Nanobody design against a cyclic nucleotide-binding-like protein

Target, the cyclic nucleotide-binding-like protein of Magnetospirillum gryphiswaldense (possibly one domain of it): MSVPERKTFTKGSVIFKEGESGREAYLLQKGKVRIFKTVSGKRITIGIVQPGQVFGELALLDNGGRMGAAVVEEDALCLVMSKASIDHMMNEAPAGLATLVHSLLGTMRVMGDELAQSKAELEELRKN

Starting nanobody, numbered sequentially along the chain: EVQLVESGGGLVQAGGSLRLSCVASGINVKSSNQAWYRQPPGNERDWVATIIPGFLWYADSVKGRFTVSRDNAKNTLYLQMNSLEPEDTATYYCWDVVKRIWGQGTLVTVSS

The predicted pose of the binder on its target:
């Protein structure tokens, strides 16, 4: 049983949805991926993934849901990072480093939620 | 400025081996996202392999035959190619994913 080492996605594809559990993360090799959260029925962008960046990893590191939805903006080549590989890396890390990583994950989730709420509020004010 | 220079290409018989080098400047290969691509004659560039700290990926067509490694002291990325086949004939390029910089390429010709 093998996990694909790469996946390609066309523009408009949804790689994962907000809140889903995840079994893999991705390294973006080519293309562009948008991360967004839904606030009051609106898609609010909280991040843009550029080539060289990893995304989807938070769900694997803290066993929480996907922080946001990932939608392809430009045809993308993604390299797959399995949960097993990430878990192995974390288990081999010094315990202090793993603690720091988990603390940062918590902060990132809080900041992502606050960013999405603030952007949604700003958009409503601009529309009146 | 970032530069990538490939070398080590040449003519080799099928079944043979060859090692390509990619010398980098302006970046540190130890902590960078580097990839090998190849462009067969008359075709588009195809992904071959990617290396980042802690992770390696290979295309199915080369897995088991090609190995990527780094020499951090020389700031150099290597592609060791074993059990070469005529289908491996291509210009091989080193690619920095983040900076979007290609090397000039090095030609590998595998004769049967």
């Amino acid at each position: 049983m093998s996990v694909p080492e790469r996946k390609t996605f066309t523009k408009g594809s949804v790689i994962f949805k907000e809140g889903e559990s995840g079994r893999e993360a991705y390294l973006l090799q080519k293309g562009k991926v948008r991360i967004f959260k839904t606030v009051s029925g609106k898609r609010i962008t909280i991040g843009i993934v550029q080539p060289g960046q990893v995304f989807g990893e938070l769900a694997l590191l803290d066993n929480g849901g996907r922080m946001g939805a990932a939608v392809v903006e430009e045809d993308a080549l993604c390299l797959v990072m399995s949960k097993a590989s990430i878990d192995h890396m974390m288990n081999e890390a010094p315990a202090g480093l793993a603690t720091l990583v988990h603390s940062l994950l918590g902060t990132m989730r809080v900041m992502g939620d606050e960013l999405a709420q603030s952007k949604a509020e700003l958009e409503e004010l601009r529309k009146n | 400025e970032v530069q990538l220079v490939e070398s080590g290409g040449g003519l080799v018989q099928a079944g043979g081996s060859l090692r390509l080098s990619c010398v980098a400047s302006g970046i540190n290969v130890k902590s960078s996202n580097q990839a090998w691509y190849r462009q067969p004659p008359g075709n588009e560039r195809d992904w071959v392999a990617t290396i980042i700290p802690g992770f390696l990926w290979y295309a199915d067509s080369v897995k088991g035959r090609f190995t990527v490694s780094r020499d951090n002291a020389k700031n150099t990325l290597y592609l060791q190619m074993n059990s070469l086949e005529p289908e491996d004939t291509a210009t091989y390029y080193c690619w920095d994913v983040v900076k979007r910089i290609w090397g000039q390429g090095t030609l590998v010709t595998v004769s049967s």

All structures and changes in binding described here are predicted, not measured.

Round 1. Were the binder to carry T50L/F55W, how would it fare against the target?

Result: Likely far worse than the starting sequence. In CDR2, T50 hydrogen-bonds to target Q29 and rests against L79, while F55 touches target M81 and M89. The variant has no reliable docking position. Leucine cannot make that hydrogen bond and tryptophan needs more room, so either could be responsible.

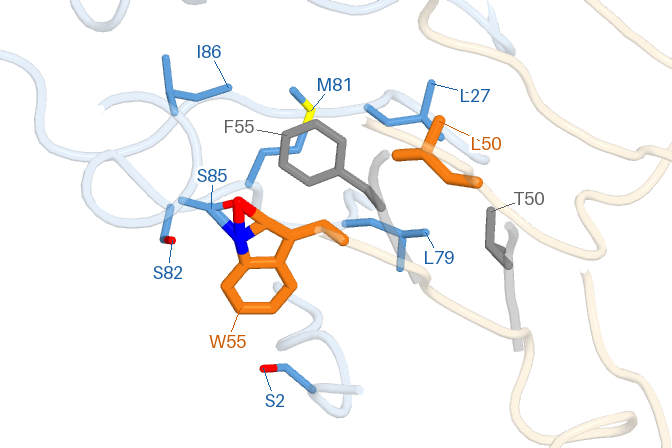
T50L/F55W near target L27, L79 and M81, with old side chains gray, new ones orange and target residues blue. Only one of the repeated predictions is pictured each time, with dashes for its possible hydrogen bonds; the description keeps to bonds found in a majority of the models.

Round 2. Would swapping the parent sequence for the Y58A/V97R variant improve binding?

Result: No, a large setback is predicted. The backbone of Y58 in CDR2 hydrogen-bonds to target E5, and V97 in CDR3 sits against target Q29 and P51. No convincing complex forms. Arginine may be too long for valine's place, though the missing tyrosine ring could also matter.

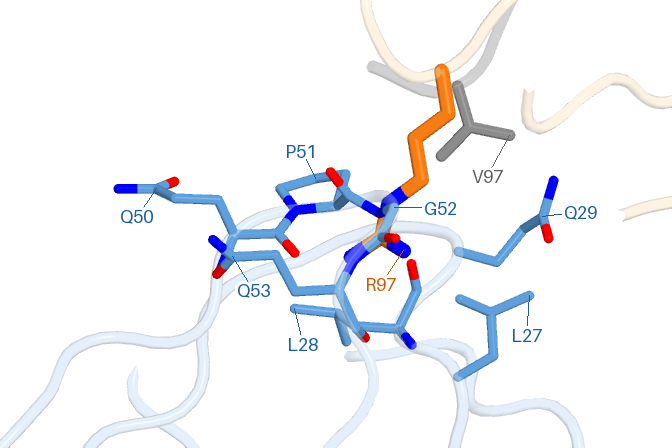
V97R laid onto the earlier pose, near target Q29, P51 and G52.

Round 3. What does V98L/R100D do to complex formation?

Result: Complex formation is predicted to be disfavored. In CDR3, L98 settles against target G52, which valine only grazed. However, D100 gives up arginine's contact with target P51, and binder V97 loses target Q29. These losses may outweigh the gain.

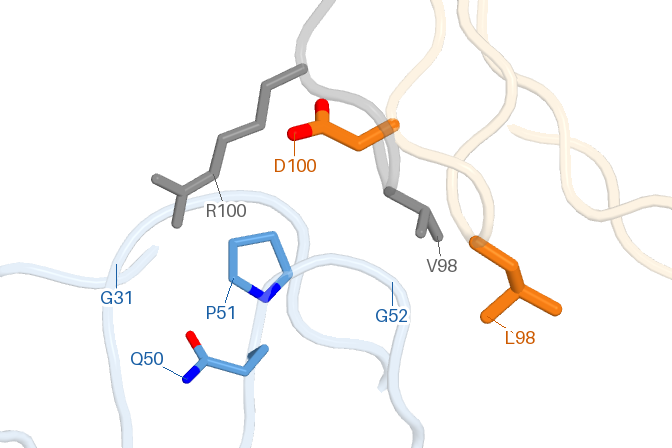
V98L/R100D near target Q50, P51 and G52.

Round 4. How would a binder carrying I52F/F55E fare against the parent sequence?

Result: Likely much worse. Binder I52 in CDR2 lies against target L27, and F55 against target M81 and M89. The variant cannot be placed with confidence. A charge beside those methionines is a plausible cause, but the two substitutions are not separated.

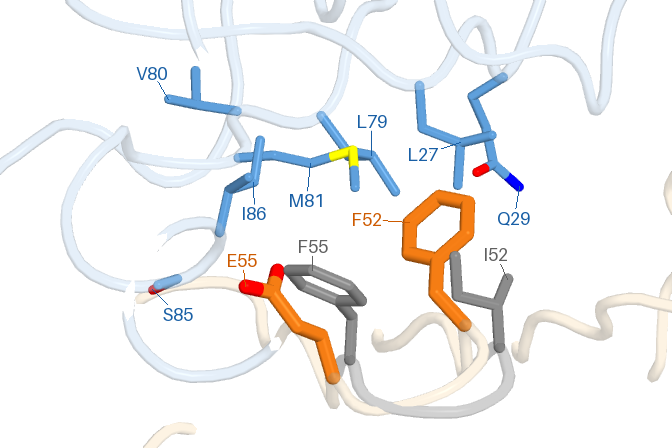
I52F/F55E laid onto the earlier pose, near target L27, M81 and I86.

Round 5. Would Y58D improve on the parent sequence?

Result: No, a setback is expected. The backbone hydrogen bond from binder position 58 to target E5 disappears, and the aspartate brings its negative charge close to that glutamate. Repulsion probably adds to any cost of removing the ring.

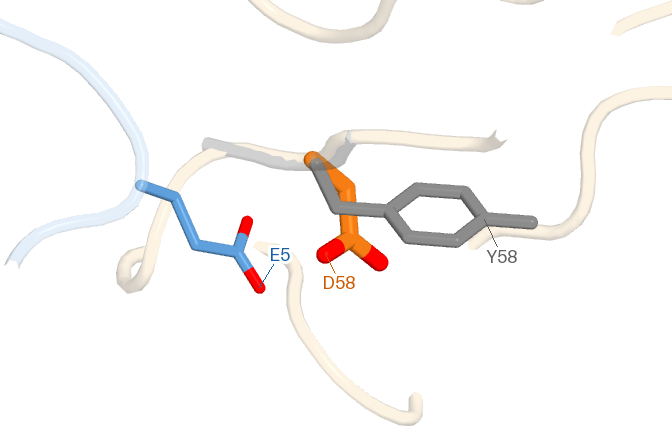
Y58D beside target E5.

Round 6. What is the effect of T50I/F55G on complex formation?

Result: It is predicted to be strongly disfavored, with no dependable pose. Isoleucine keeps threonine's branched shape but lacks the hydroxyl to bond with target Q29. Glycine leaves nothing to cover target M81 and M89. Either loss might be enough.

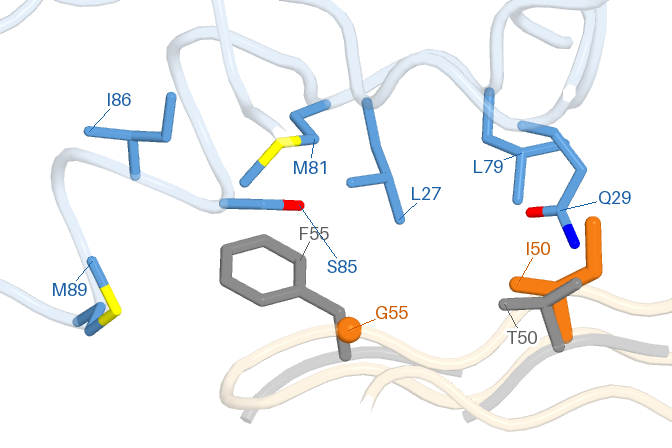
T50I/F55G laid onto the earlier pose, near target Q29, L79, M81 and M89.

Round 7. Were the binder to carry N33P/I52Y, how would it compare?

Result: Likely better, and it becomes the parent sequence. In CDR1, N33 only brushes the target, whereas P33 nestles against target L27 and G52. Binder Y52 keeps target L27 and also reaches V54 and M81. Elsewhere, binder Y37 gains a hydrogen bond to target Q29 and F55 meets target S85, while binder W47 loses target L77 and T50 keeps its bond to Q29 but fits less closely. Fuller coverage of the hydrophobic strands may explain the pair's gain.

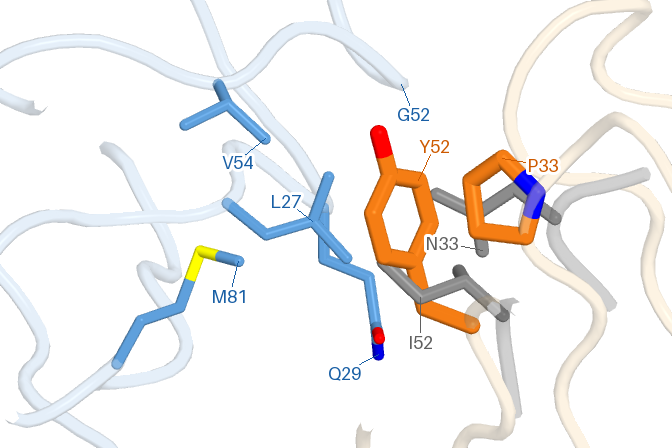
N33P/I52Y near target L27, G52, V54 and M81.

Round 8. Would moving to the T50N/W57G variant strengthen binding?

Result: No, the prediction is a severe setback. W57 in CDR2 spreads across target E5, L27, L79, V80 and M81 and hydrogen-bonds to the V80 backbone. Glycine removes that whole side chain, and asparagine may not reproduce T50's bond to target Q29. No trustworthy pose remains.

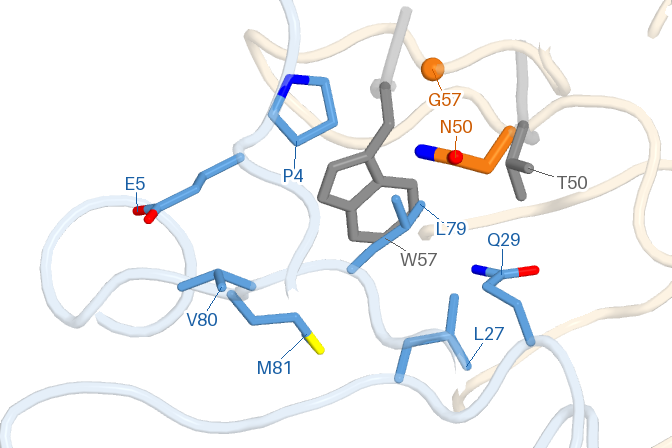
T50N/W57G near target Q29, L79, V80 and M81.

Round 9. How does W57E affect complex formation?

Result: It is predicted to be heavily disfavored. This substitution alone leaves the docking uncertain. Glutamate can neither cover target L27, L79 and M81 as the ring does nor donate its hydrogen bond to V80, and it puts a like charge near target E5.

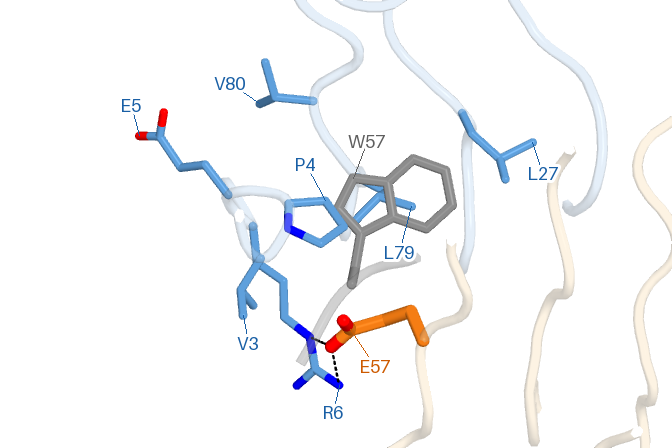
W57E near target E5, L27, L79 and V80.

Round 10. How would a T50N/L56K binder fare against the target?

Result: Likely far worse than the parent sequence, and it finds no settled pose. L56 in CDR2 only skims target E5, so suspicion falls more on disturbing T50's contacts with target Q29 and L79. Lysine could still unsettle the loop.

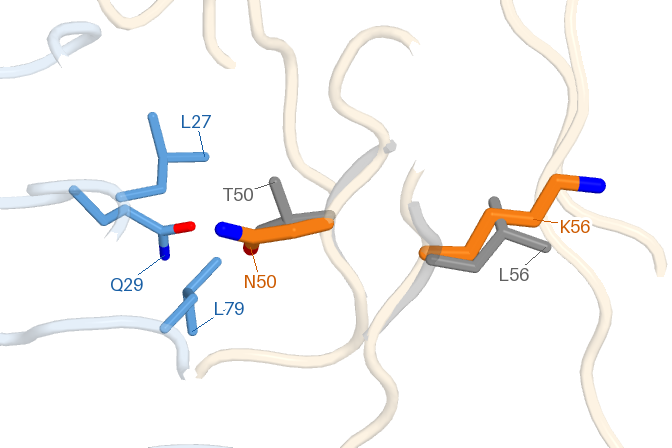
T50N/L56K laid onto the earlier pose, near target L27, Q29 and L79.

Round 11. Would replacing the parent sequence with V97T/V98L improve binding?

Result: Yes, an improvement is predicted, and both substitutions are kept. Threonine, similar in shape to valine, retains target Q29 and P51, adds G52 and hydrogen-bonds to Q29. L98 again meets target G52. In the framework, W47 gains target Q29 and L77, and K63 closes against target E5. With V98L present here too, R100D looks the likelier culprit in round 3.

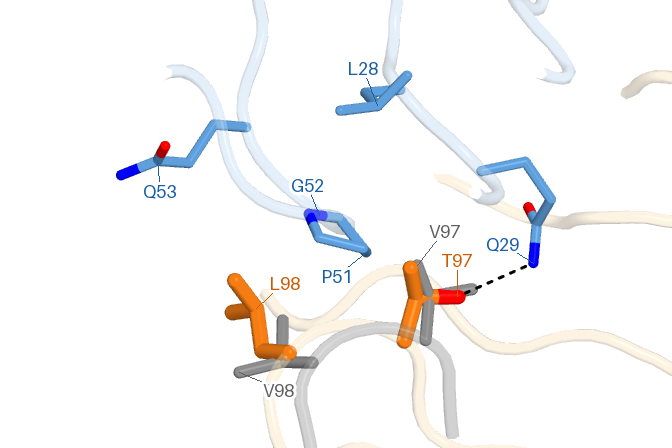
V97T/V98L near target Q29, P51 and G52.

Round 12. What does Y52W/R100K mean for complex formation?

Result: It is predicted to be strongly disfavored. Binder W52 keeps target V54 but loses L27 and M81, and K100 lacks even arginine's faint contact with target Q50 and P51. Binder P33 and W47 also lose contacts, and T50's hydrogen bond to target Q29 breaks. The larger ring may be prying the interface apart.

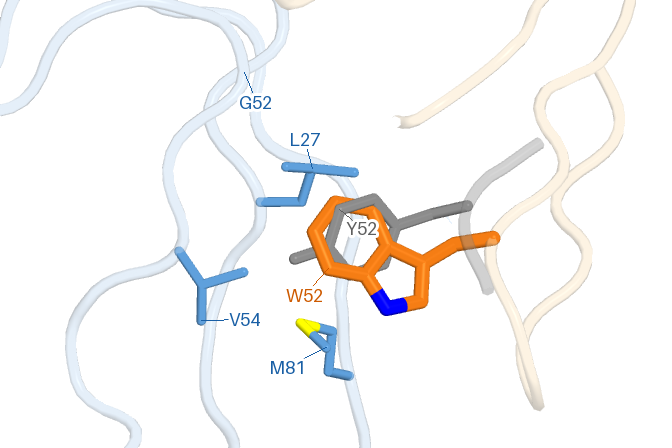
Y52W near target L27, V54 and M81.

Round 13. Were the binder to carry F55W/W57R, how would it fare?

Result: Likely much worse, with no credible docking. Arginine can donate hydrogen bonds, but is probably a poor replacement for W57's broad ring over target L27 and L79. Tryptophan may also crowd F55's site by target M81, S85 and M89.

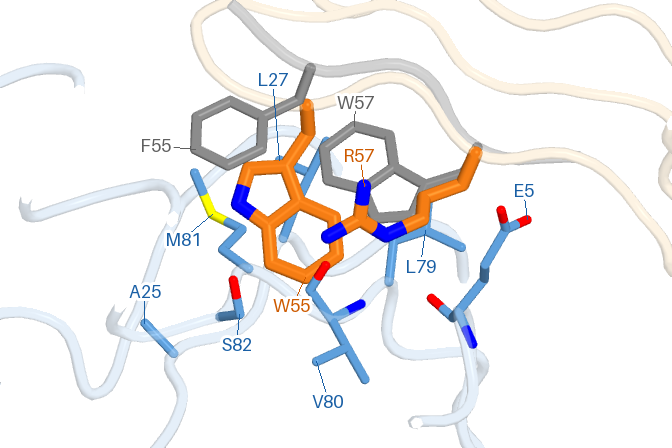
F55W/W57R laid onto the earlier pose, near target L27, L79 and M81.

Round 14. Would the T50H/W57L variant be an advance on the parent sequence?

Result: No, a major setback is expected, and the pose is unresolved. Leucine is hydrophobic, but it is smaller than tryptophan and its side chain cannot bond to the target's V80 backbone. Histidine may be too bulky for T50's place between target Q29 and L79.

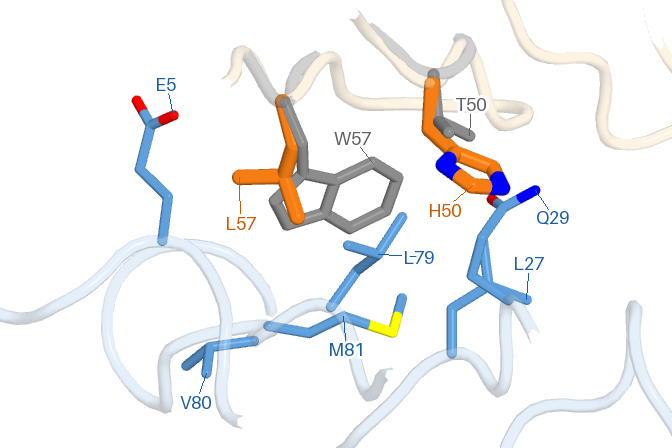
T50H/W57L laid onto the earlier pose, near target Q29, L79 and V80.

Round 15. How does complex formation respond to Y52V/W95S?

Result: It is predicted to be sharply disfavored, leaving no clear pose. Valine has less reach than binder Y52, which spans target L27, V54 and M81. W95 in CDR3 hardly meets target Q29, but may support the binder's own structure, so either substitution could be at fault.

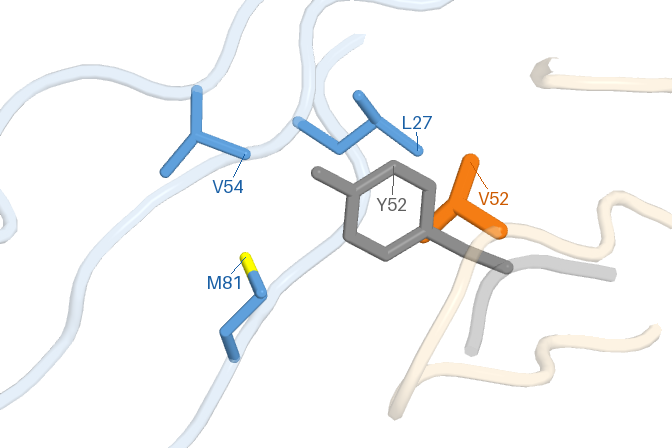
Y52V laid onto the earlier pose, near target L27, V54 and M81.

Round 16. How would a binder with P53L compare with the parent sequence?

Result: Likely better, and it is carried forward. P53 in CDR2 has no lasting target contact, and leucine only brushes target M81 and M89, while binder Y52 loses target V54 and M81. The contacts do not explain the gain; removing proline may let the loop relax.

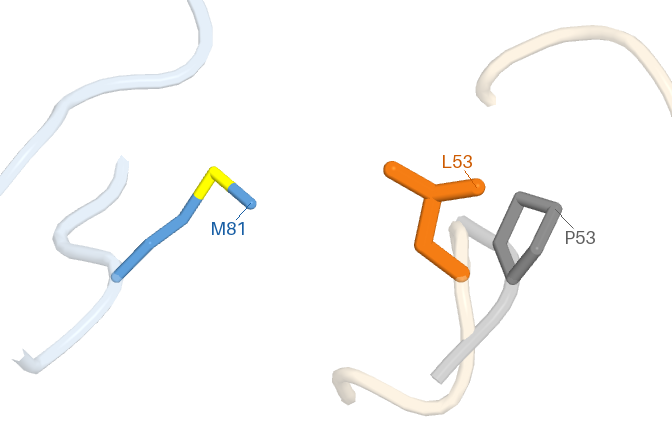
P53L beside target M81.

Round 17. Would adopting S31G improve binding?

Result: No, the change is predicted to be lateral, and the parent sequence stays. Neither serine nor glycine at this CDR1 position makes steady contact with the target.

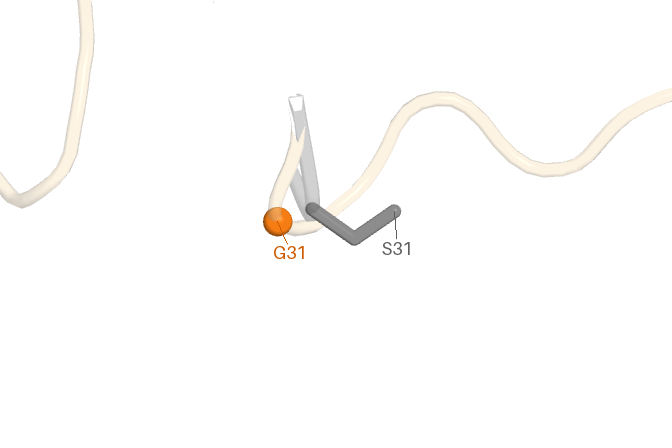
S31G, with no target residue close enough to be drawn.

Round 18. What is the outcome of T97S for complex formation?

Result: It is predicted to be disfavored. Serine keeps a hydroxyl, yet loses the hydrogen bond to target Q29 and only grazes P51 and G52. Binder Y58's backbone bond to target E5 also goes. Threonine's methyl group probably both fills space and orients the hydroxyl.

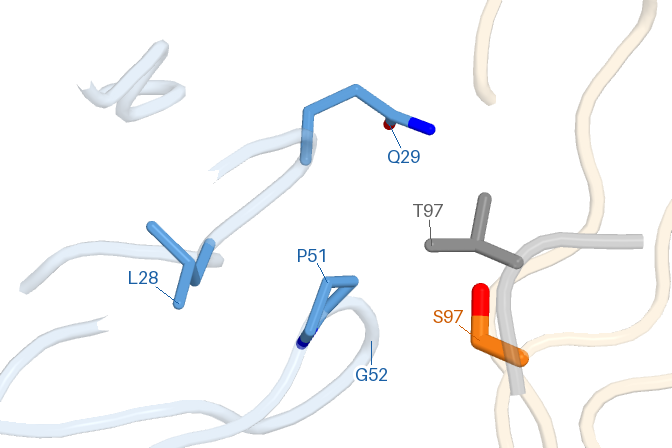
T97S near target Q29, P51 and G52.

Round 19. Were the binder to carry F55Y/L56R, how would it fare?

Result: Likely far worse, and it docks differently. F55 lies against target M81 and S85, whereas Y55 contacts target V3 and P4 and hydrogen-bonds to the S2 backbone. R56 loses leucine's light touch on target E5. Added polarity in this loop may disfavor the original pose.

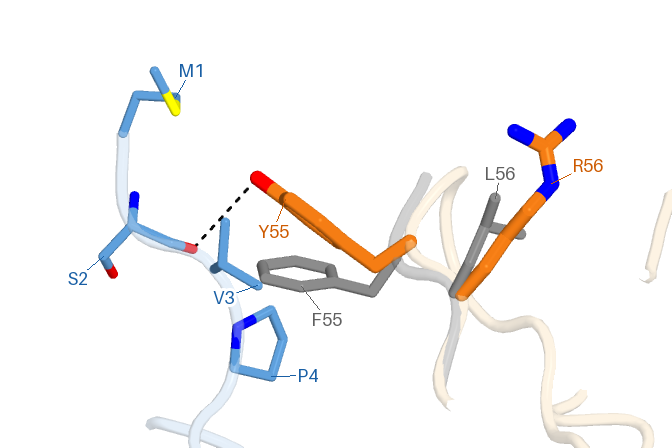
F55Y/L56R with the old binder laid onto the new pose, near target S2, V3 and P4.

The best design carries N33P/I52Y/P53L/V97T/V98L and is predicted to bind far better than the start, with a confidently modelled interface: EVQLVESGGGLVQAGGSLRLSCVASGINVKSSPQAWYRQPPGNERDWVATIYLGFLWYADSVKGRFTVSRDNAKNTLYLQMNSLEPEDTATYYCWDTLKRIWGQGTLVTVSS

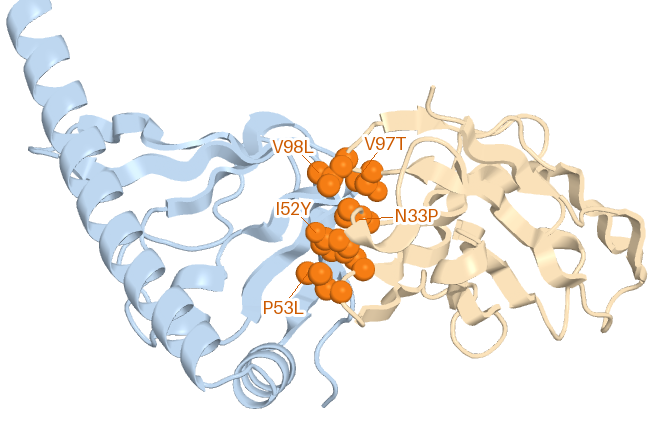
The final complex, with the target pale blue, the binder pale orange and side chains that differ from the start as orange spheres.

What does this target want from a binder? The predictions favor hydrophobic cover for the strand residues L27, L79 and M81. Binder W57 supplies much of it and bonds to the target's V80 backbone, and every variant lacking it fares far worse. Around it, the favored binder side chains are proline at 33 and tyrosine at 52 over target L27, phenylalanine at 55 by target M81 and S85, and framework W47 across target R6, Q29, L77 and L79.

Target Q29 appears to want hydrogen-bond partners, supplied by binder Y37, T50 and T97, with T97 and L98 also fitting against the target's P51–G52 stretch. Target E5 takes a salt bridge from binder K63 and a backbone bond from Y58. Leucine is favored over proline at binder position 53, although it makes little contact.

The predictions argue against an acidic binder residue at 57 or 58, near target E5, and against trimming T97 to serine. They also discourage replacing binder T50, F55 or R100, or putting tryptophan or valine at 52, though those substitutions are only tested in pairs.